The surface that this nanobody covers, on a response regulator transcription factor from Bacteroidota, centers on a helix with exposed hydrophobic side chains bordered by acidic and polar ones. A strand lies to one side and an acidic patch to the other.

The target sequence is: MTKKLLICDDDINIIEMLEIVLDDTPIEIITETDSKKVFDLIKERTPNLVLLDLWMPVVSGDQVLRQIRESEQIGDLPVLIMSAAQDGKEVAMRSGADGYIAKPFDIDELIAKVEELIGMN

The starting binder is: EVQLVESGGGLVQPGGSLTLSCAASGFTFGRYRAAWYRQAPGKKRELVAGITDLDYAFYMDSVKGRFTISRDNAKNSVYLQMNSLRAEDTAVYYCATDYRRSPGSSYRSRMDLWGQGTLVTVSS

Predicted starting complex, target first:
């Protein structure tokens, strides 16, 4: 069964880079730049992992994560937070993230964390 | 008619430099994402560097700081400048693009057009 990764980041360069980086994997990539759409997209597309930028306009990544954790249906969905913020790891863990990666990130480290959390190893 | 052709490979000593070229024909290369991959004998093919259709360049950790990917739309080409070459850089280098993917699909990238490859050998 194909694993699905939802990536939400308002920086289109990050989105497109990740699509190229993960192209060698069997992971199906779903991308979104608008954090307001993420919760509905999770319910529609049923991803196995969400890779979520912390600092996004209107609705921040930690707010999206809290919304996920409060849902009975999807509350256990793995979420990997990525952020340039100095306190980003603390915010991510406090909000219930399953993992964290700092920007700028090592591409090999990102791939390894995605594969671990999406359940491919 | 639609194709990518790599050139510029050869034999070079450790610490040397090479420039690889990837020329596209039959389509406007600058509208699509491009990447360089390499395959060493007995190993899986691996991504080396990529460039988006917005000219955002990125590099795998093993080559960061030594390699530079660039695009010249007037020549319909993508380049890989390789500096400070090491023996572990020995491989066949391939250029790839997502030209054949359906327009408007932004949810995934699928490199579906590949060149034939150019051999780079780094040896004393």
């Amino acid at each position: 069964m194909t694993k699905k990764l939802l990536i939400c980041d308002d920086d289109i360069n990050i989105i497109e880079m990740l699509e190229i980086v993960l192209d060698d994997t069997p992971i199906e990539i779903i991308t979104e730049t608008d954090s307001k759409k993420v919760f509905d997209l999770i319910k529609e597309r049923t991803p196995n992992l969400v890779l979520l930028d912390l600092w996004m306009p209107v609705v921040s990544g930690d707010q999206v994560l809290r919304q996920i954790r409060e849902s009975e249906q999807i509350g256990d969905l793995p979420v990997l937070i990525m952020s340039a913020a100095q306190d980003g790891k603390e915010v991510a863990m406090r909000s219930g993230a399953d993992g964290y990666i700092a920007k700028p990130f090592d591409i090999d480290e990102l791939i390894a964390k995605v594969e671990e959390l999406i359940g491919m190893n | 008619e639609v194709q990518l052709v790599e050139s510029g490979g050869g034999l070079v000593q450790p610490g040397g430099s090479l420039t690889l070229s990837c020329a596209a024909s039959g389509f406007t290369f600058g509208r699509y994402r491009a990447a360089w991959y390499r395959q060493a004998p007995g190993k899986k093919r691996e991504l080396v560097a990529g460039i988006t259709d917005l000219d955002y360049a990125f590099y795998m950790d093993s080559v960061k700081g030594r390699f530079t990917i660039s695009r010249d739309n007037a020549k319909n080409s993508v380049y890989l400048q390789m500096n400070s070459l090491r023996a572990e850089d020995t491989a066949v280098y391939y250029c790839a693009t997502d030209y054949r993917r359906s327009p408007g699909s932004s949810y995934r990238s699928r490199m579906d057009l590949w060149g034939q490859g150019t051999l780079v050998t780094v040896s004393s």

Numbering is sequential along each chain, not by an antibody scheme, and residues are the binder's unless assigned to the target. Every structure here is predicted, and every binding outcome is inferred from those models rather than measured.

The starting binder is the first lead. The first design makes A35S in CDR1 and L54F in CDR2, where Ala35 grazes target Ile20 and Leu54 grazes target Ile12 and Asn13. As modeled, the pair appears to leave binding unaffected. Phe54 rests against target Ile12 and Glu16, but Arg33 loses its salt bridge to that glutamate, so gains and losses may cancel.

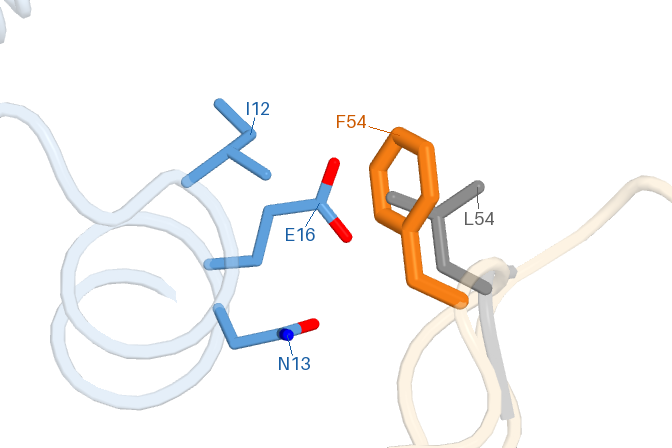
L54F is shown near target Ile12, Asn13 and Glu16, with the old side chain gray, the new one orange and target residues blue. Each close-up shows one of several predicted models, with close polar atoms joined by dashes; some don't hold up in repeat predictions, and the text doesn't count them.

The next design combines I51V and Y56T. Ile51 scarcely reaches target Ile20, while Tyr56 lies against target Asn13 and Met17. Introducing them lowers predicted affinity. Thr56 hydrogen-bonds to target Asn13 but gives up the methionine, and that lost nonpolar contact may be the cost.

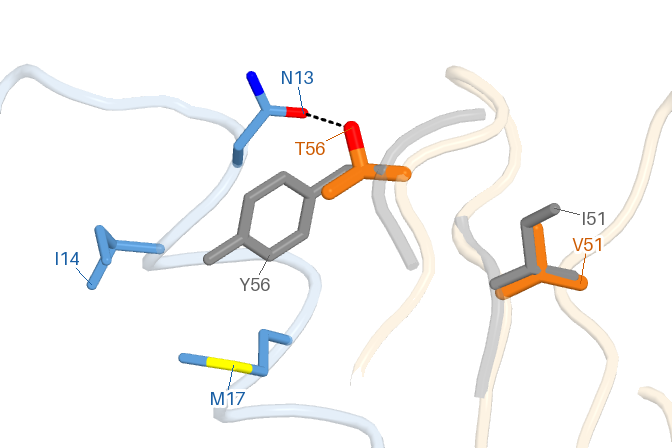
Y56T and I51V are shown with target Asn13, Ile14 and Met17.

T52H and D53R replace a threonine that packs against target Glu16 and an aspartate whose negative charge sits near it. On this prediction, binding would be much weaker. No reliable binding geometry emerges. Arginine should suit a glutamate, so crowding by the two larger side chains is a possible explanation.

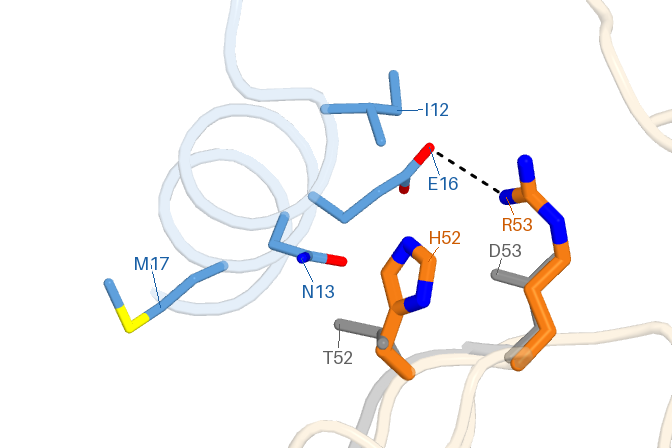
T52H and D53R are shown with target Asn13, Glu16 and Met17.

Y56S changes the tyrosine on target Asn13 and Met17, while S109N changes a CDR3 serine that skims target Glu19 and Asp23. In the model, this variant may well bind less tightly than the current lead. Asn109 packs against target Glu19, but Ser56, like threonine, misses target Met17, which suggests that a small polar residue covers too little here.

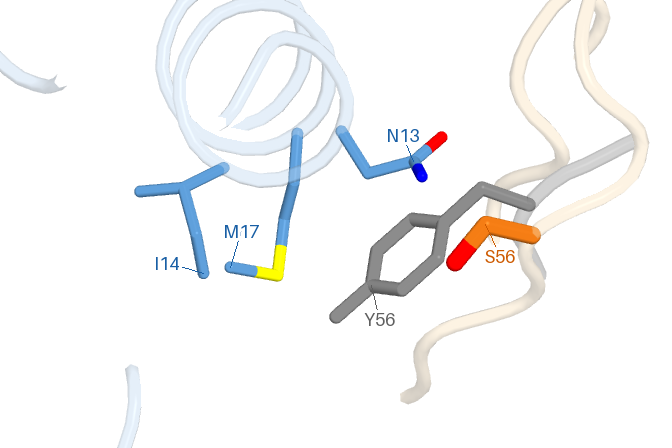
Y56S is shown with target Asn13, Ile14 and Met17.

R33Y is now paired with Y56R at that same tyrosine. Arg33 lies across target Glu16 and Ile20 and forms salt bridges with target Glu16 and Glu19. This binder is predicted to underperform the current lead by a wide margin. Its placement is uncertain, so neither mutation can be blamed alone.

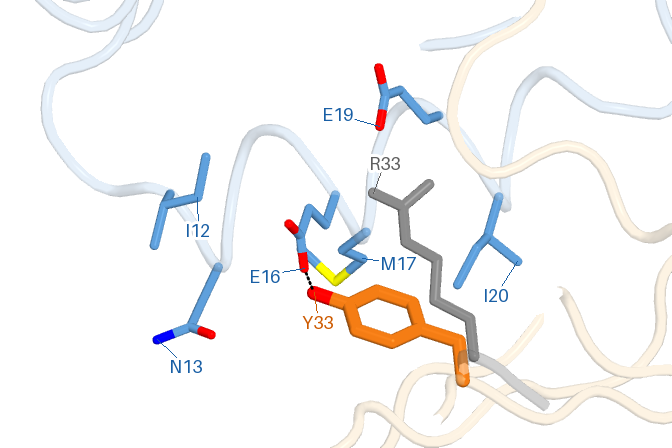
R33Y is shown with target Glu16, Glu19 and Ile20.

S109M and R110N alter the lightly engaged Ser109 and an arginine that pairs with target Asp23. When they enter the current lead, predicted binding declines. Neither new side chain makes much contact, and both Arg33's salt bridge and Thr52's packing with target Glu16 disappear. Weaker engagement of the helix's acidic residues is a plausible cause.

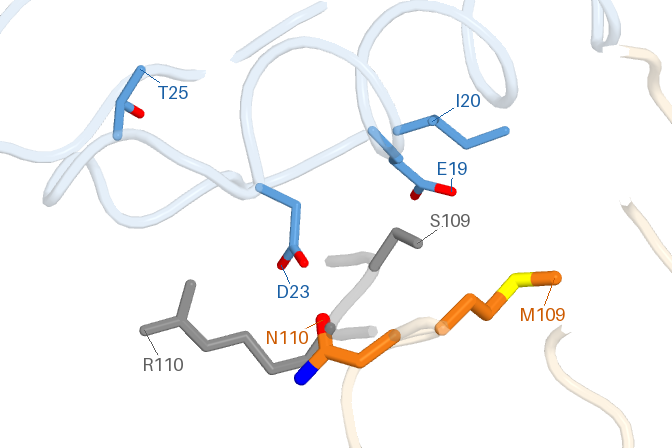
S109M and R110N are shown with target Glu19, Ile20 and Asp23.

Y56M and S109I revisit the tyrosine over target Asn13 and Met17 and the serine near target Glu19. The modeled pair appears to leave binding about the same. Met56 keeps both of the tyrosine's contacts and Ile109 meets target Glu19, suggesting that a long nonpolar chain can stand in for the ring.

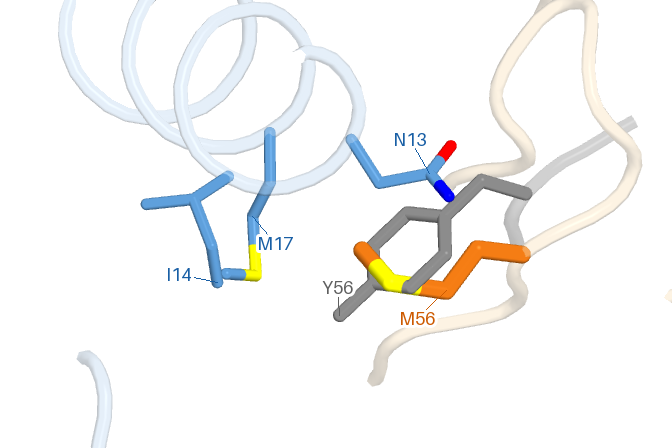
Y56M is shown with target Asn13, Ile14 and Met17.

L54T and R110H replace the leucine brushing target Ile12 and Asn13 and the arginine bridging to target Asp23. Introducing them raises predicted affinity, and this design becomes the current lead. Thr54 hydrogen-bonds to target Asn13, and His110 to target Asp23, while Phe58 and Asp61 gain packing against target Ile107 and Asp108, respectively. Adding a polar partner for the asparagine while keeping one for the aspartate may explain the gain, though the credit cannot be divided.

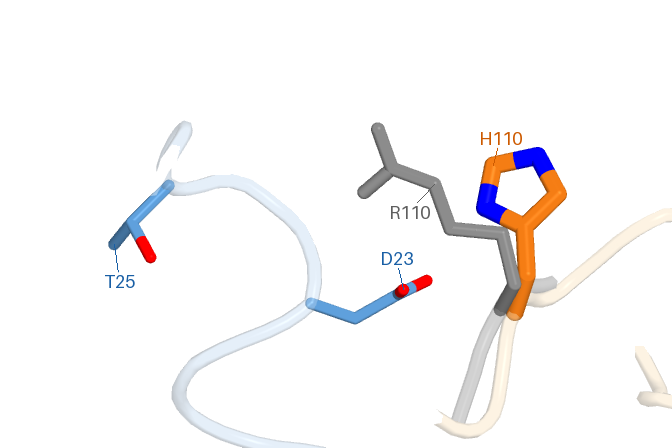
R110H is shown with target Asp23 and Thr25.

On this lead, I51P and D53G change the isoleucine just reaching target Ile20 and the aspartate beside target Glu16. By this prediction, binding would be far weaker. The model finds no dependable pose. Proline removes a backbone hydrogen-bond donor and glycine adds flexibility, so CDR2 may lose its shape.

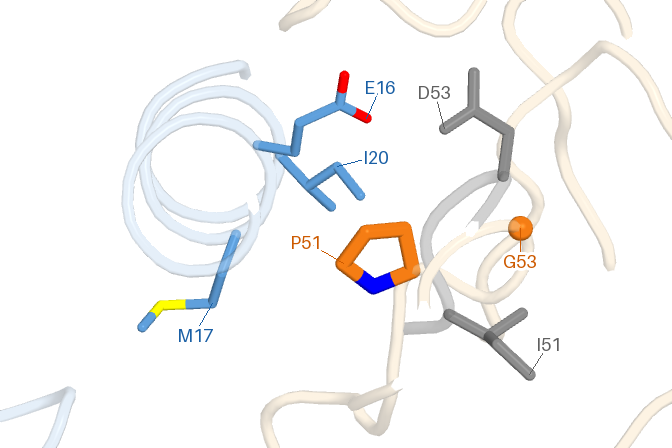
D53G and I51P are laid onto the earlier design's pose beside target Glu16, Met17 and Ile20.

R33L and Y56L put leucines in place of the arginine bridging target Glu16 and Glu19 and the tyrosine covering target Asn13 and Met17. As computed, the variant may well bind far less tightly than the current lead. Leu33 keeps the packing but cannot form salt bridges, and Leu56 misses target Met17. Together these losses seem to outweigh a new bridge from Arg101 to target Glu19.

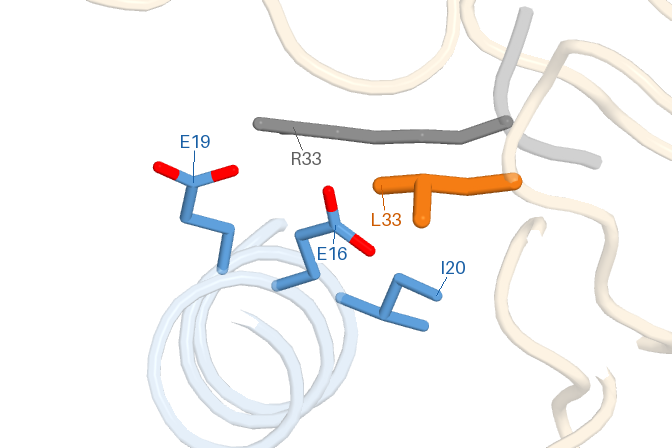
R33L is shown with target Glu16, Glu19 and Ile20.

Next come T52K and M111Y. Thr52 rests on target Glu16, while Met111 touches target Ile20 and makes a backbone hydrogen bond to target Asp23. This binder is expected to fall far behind the current lead. No trustworthy complex results, perhaps because one or both larger side chains do not fit.

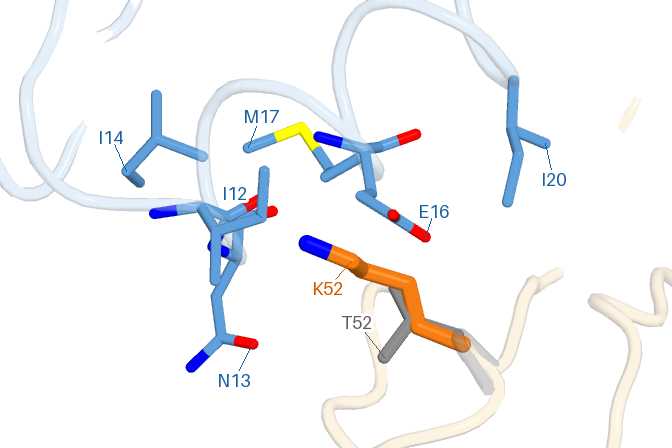
T52K is laid onto the earlier design's pose near target Asn13, Glu16 and Met17.

R33Y and D53T remove two charges near target Glu16: the arginine that bridges to it and to target Glu19, and the like-charged aspartate. When they are introduced, predicted binding improves, and both are carried forward. Tyr33 packs across target Glu16, Glu19 and Ile20. Thr53 hydrogen-bonds to target Glu16 through both backbone and side chain, Thr52 gains a hydrogen bond to target Asn13, and Arg101 bridges to target Glu19. Exchanging repulsion for hydrogen bonds probably helps. R33Y also appeared in the much poorer design with Y56R, so its companion mutation matters.

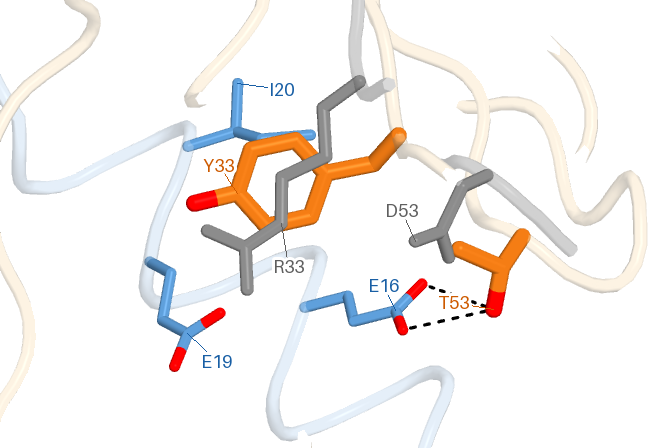
R33Y and D53T are shown with target Glu16, Glu19 and Ile20.

Y33P and T54L remove the new ring over target Glu16, Glu19 and Ile20 and a hydrogen bond to target Asn13. In the model, binding appears unaffected. Pro33 makes only glancing contact, while Leu54 packs against target Ile12 and Asn13. That packing may compensate, or the ring may contribute less than its contacts suggest.

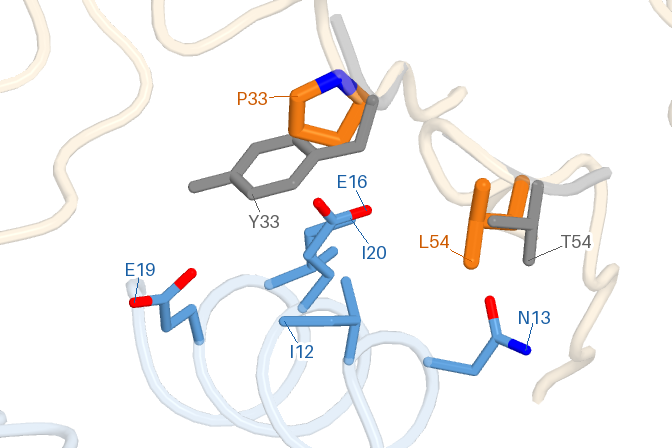
Y33P and T54L are shown with target Ile12, Asn13, Glu16, Glu19 and Ile20.

The lead, still carrying Tyr33 and Thr54, next receives Y56F and H110G. Its Tyr56 now packs only against target Asn13, and His110 bonds to target Asp23. The mutations leave predicted affinity about unchanged. Phe56 adds contact with target Met17 and Gly110 loses the hydrogen bond, so neither that bond nor the tyrosine hydroxyl seems essential.

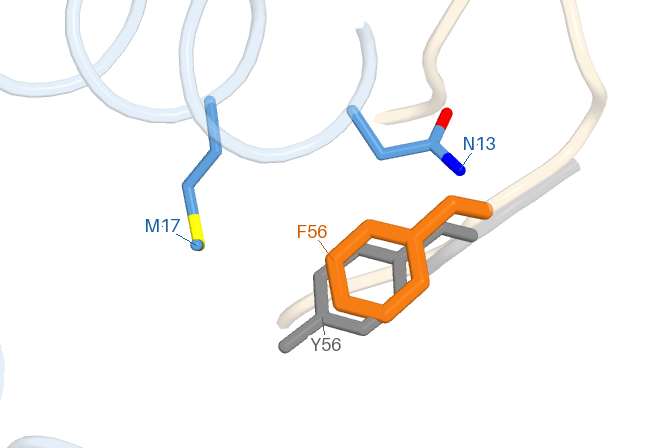
Y56F is shown with target Asn13 and Met17.

Y107R and M111L change a tyrosine resting on target Glu28 and a methionine touching target Ile20 and Asp23. On this prediction, binding would be little different. Arg107 still meets target Glu28, though near the like charge of target Arg45. Leu111 leaves target Ile20 but keeps the backbone bond to target Asp23. The retained contacts may suffice.

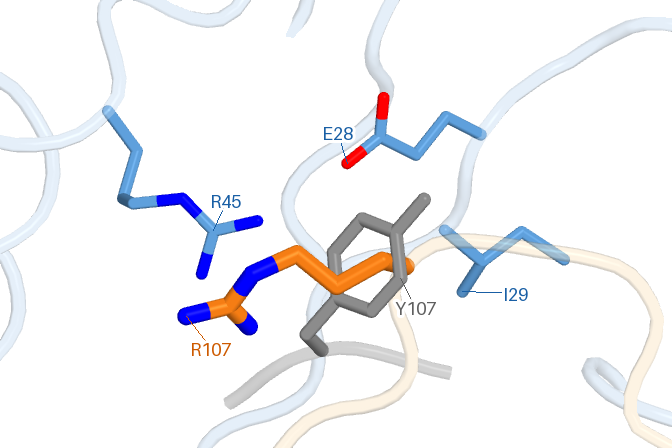
Y107R is shown near target Glu28, Ile29 and Arg45, with the old binder laid onto the new pose.

Y59P and S105T alter a tyrosine grazing target Ile107 and a serine with a backbone hydrogen bond to target Thr31. As modeled, this variant may well bind as tightly as the current lead. Both new residues make only faint contact, suggesting that the lost bond contributes little.

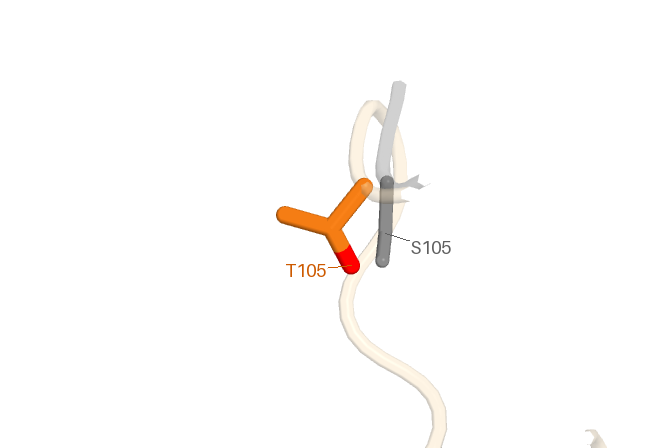
S105T is shown in close-up, with no target residue near enough to draw.

T52K and R108V replace the threonine set against target Asn13 and Glu16 and an arginine that packs against target Ile29 and pairs with its backbone. When they enter the current lead, predicted binding declines sharply. The binder cannot be placed with confidence. Every design that enlarges position 52 ends this way, which points to limited room, although each carries a second mutation.

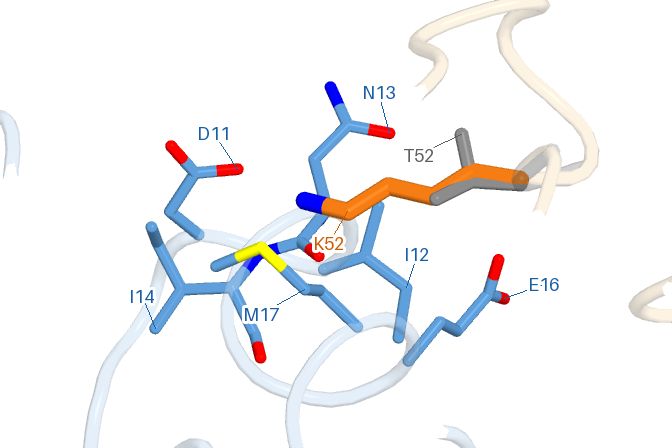
T52K is laid onto the earlier design's pose among target Ile12, Asn13, Glu16 and Met17.

The best design overall carries R33Y, D53T, L54T and R110H. It is predicted to bind far better than the starting binder, and its interface is modeled with confidence.

Its sequence is: EVQLVESGGGLVQPGGSLTLSCAASGFTFGRYYAAWYRQAPGKKRELVAGITTTDYAFYMDSVKGRFTISRDNAKNSVYLQMNSLRAEDTAVYYCATDYRRSPGSSYRSHMDLWGQGTLVTVSS

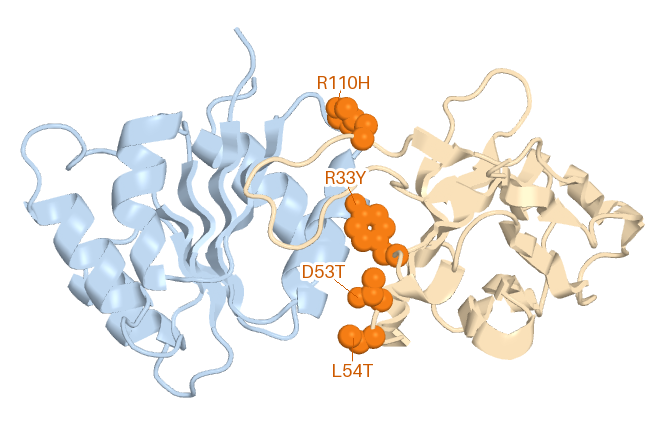
The whole complex is shown with the target pale blue, the binder pale orange and the side chains that differ from the start as orange spheres.

For this target, the predictions favor small, neutral hydrogen-bonding side chains at binder positions 52 and 53, facing target Asn13 and Glu16, with threonine or leucine at 54. Position 56 does best with an aromatic residue or methionine. Leu47 and Phe58 cover the helix's hydrophobic patch, Met60 covers target Ile107, and Arg101 pairs with target Glu16 and Glu19, though none of these four is tested by mutation. Backbone hydrogen bonds from positions 108 and 111 hold CDR3 against target Ile29 and Asp23, while positions 33 and 110 appear tolerant once Thr53 is present. The predictions argue against bulk at 52, a negative charge at 53, small polar residues at 56, and proline at 51 combined with glycine at 53.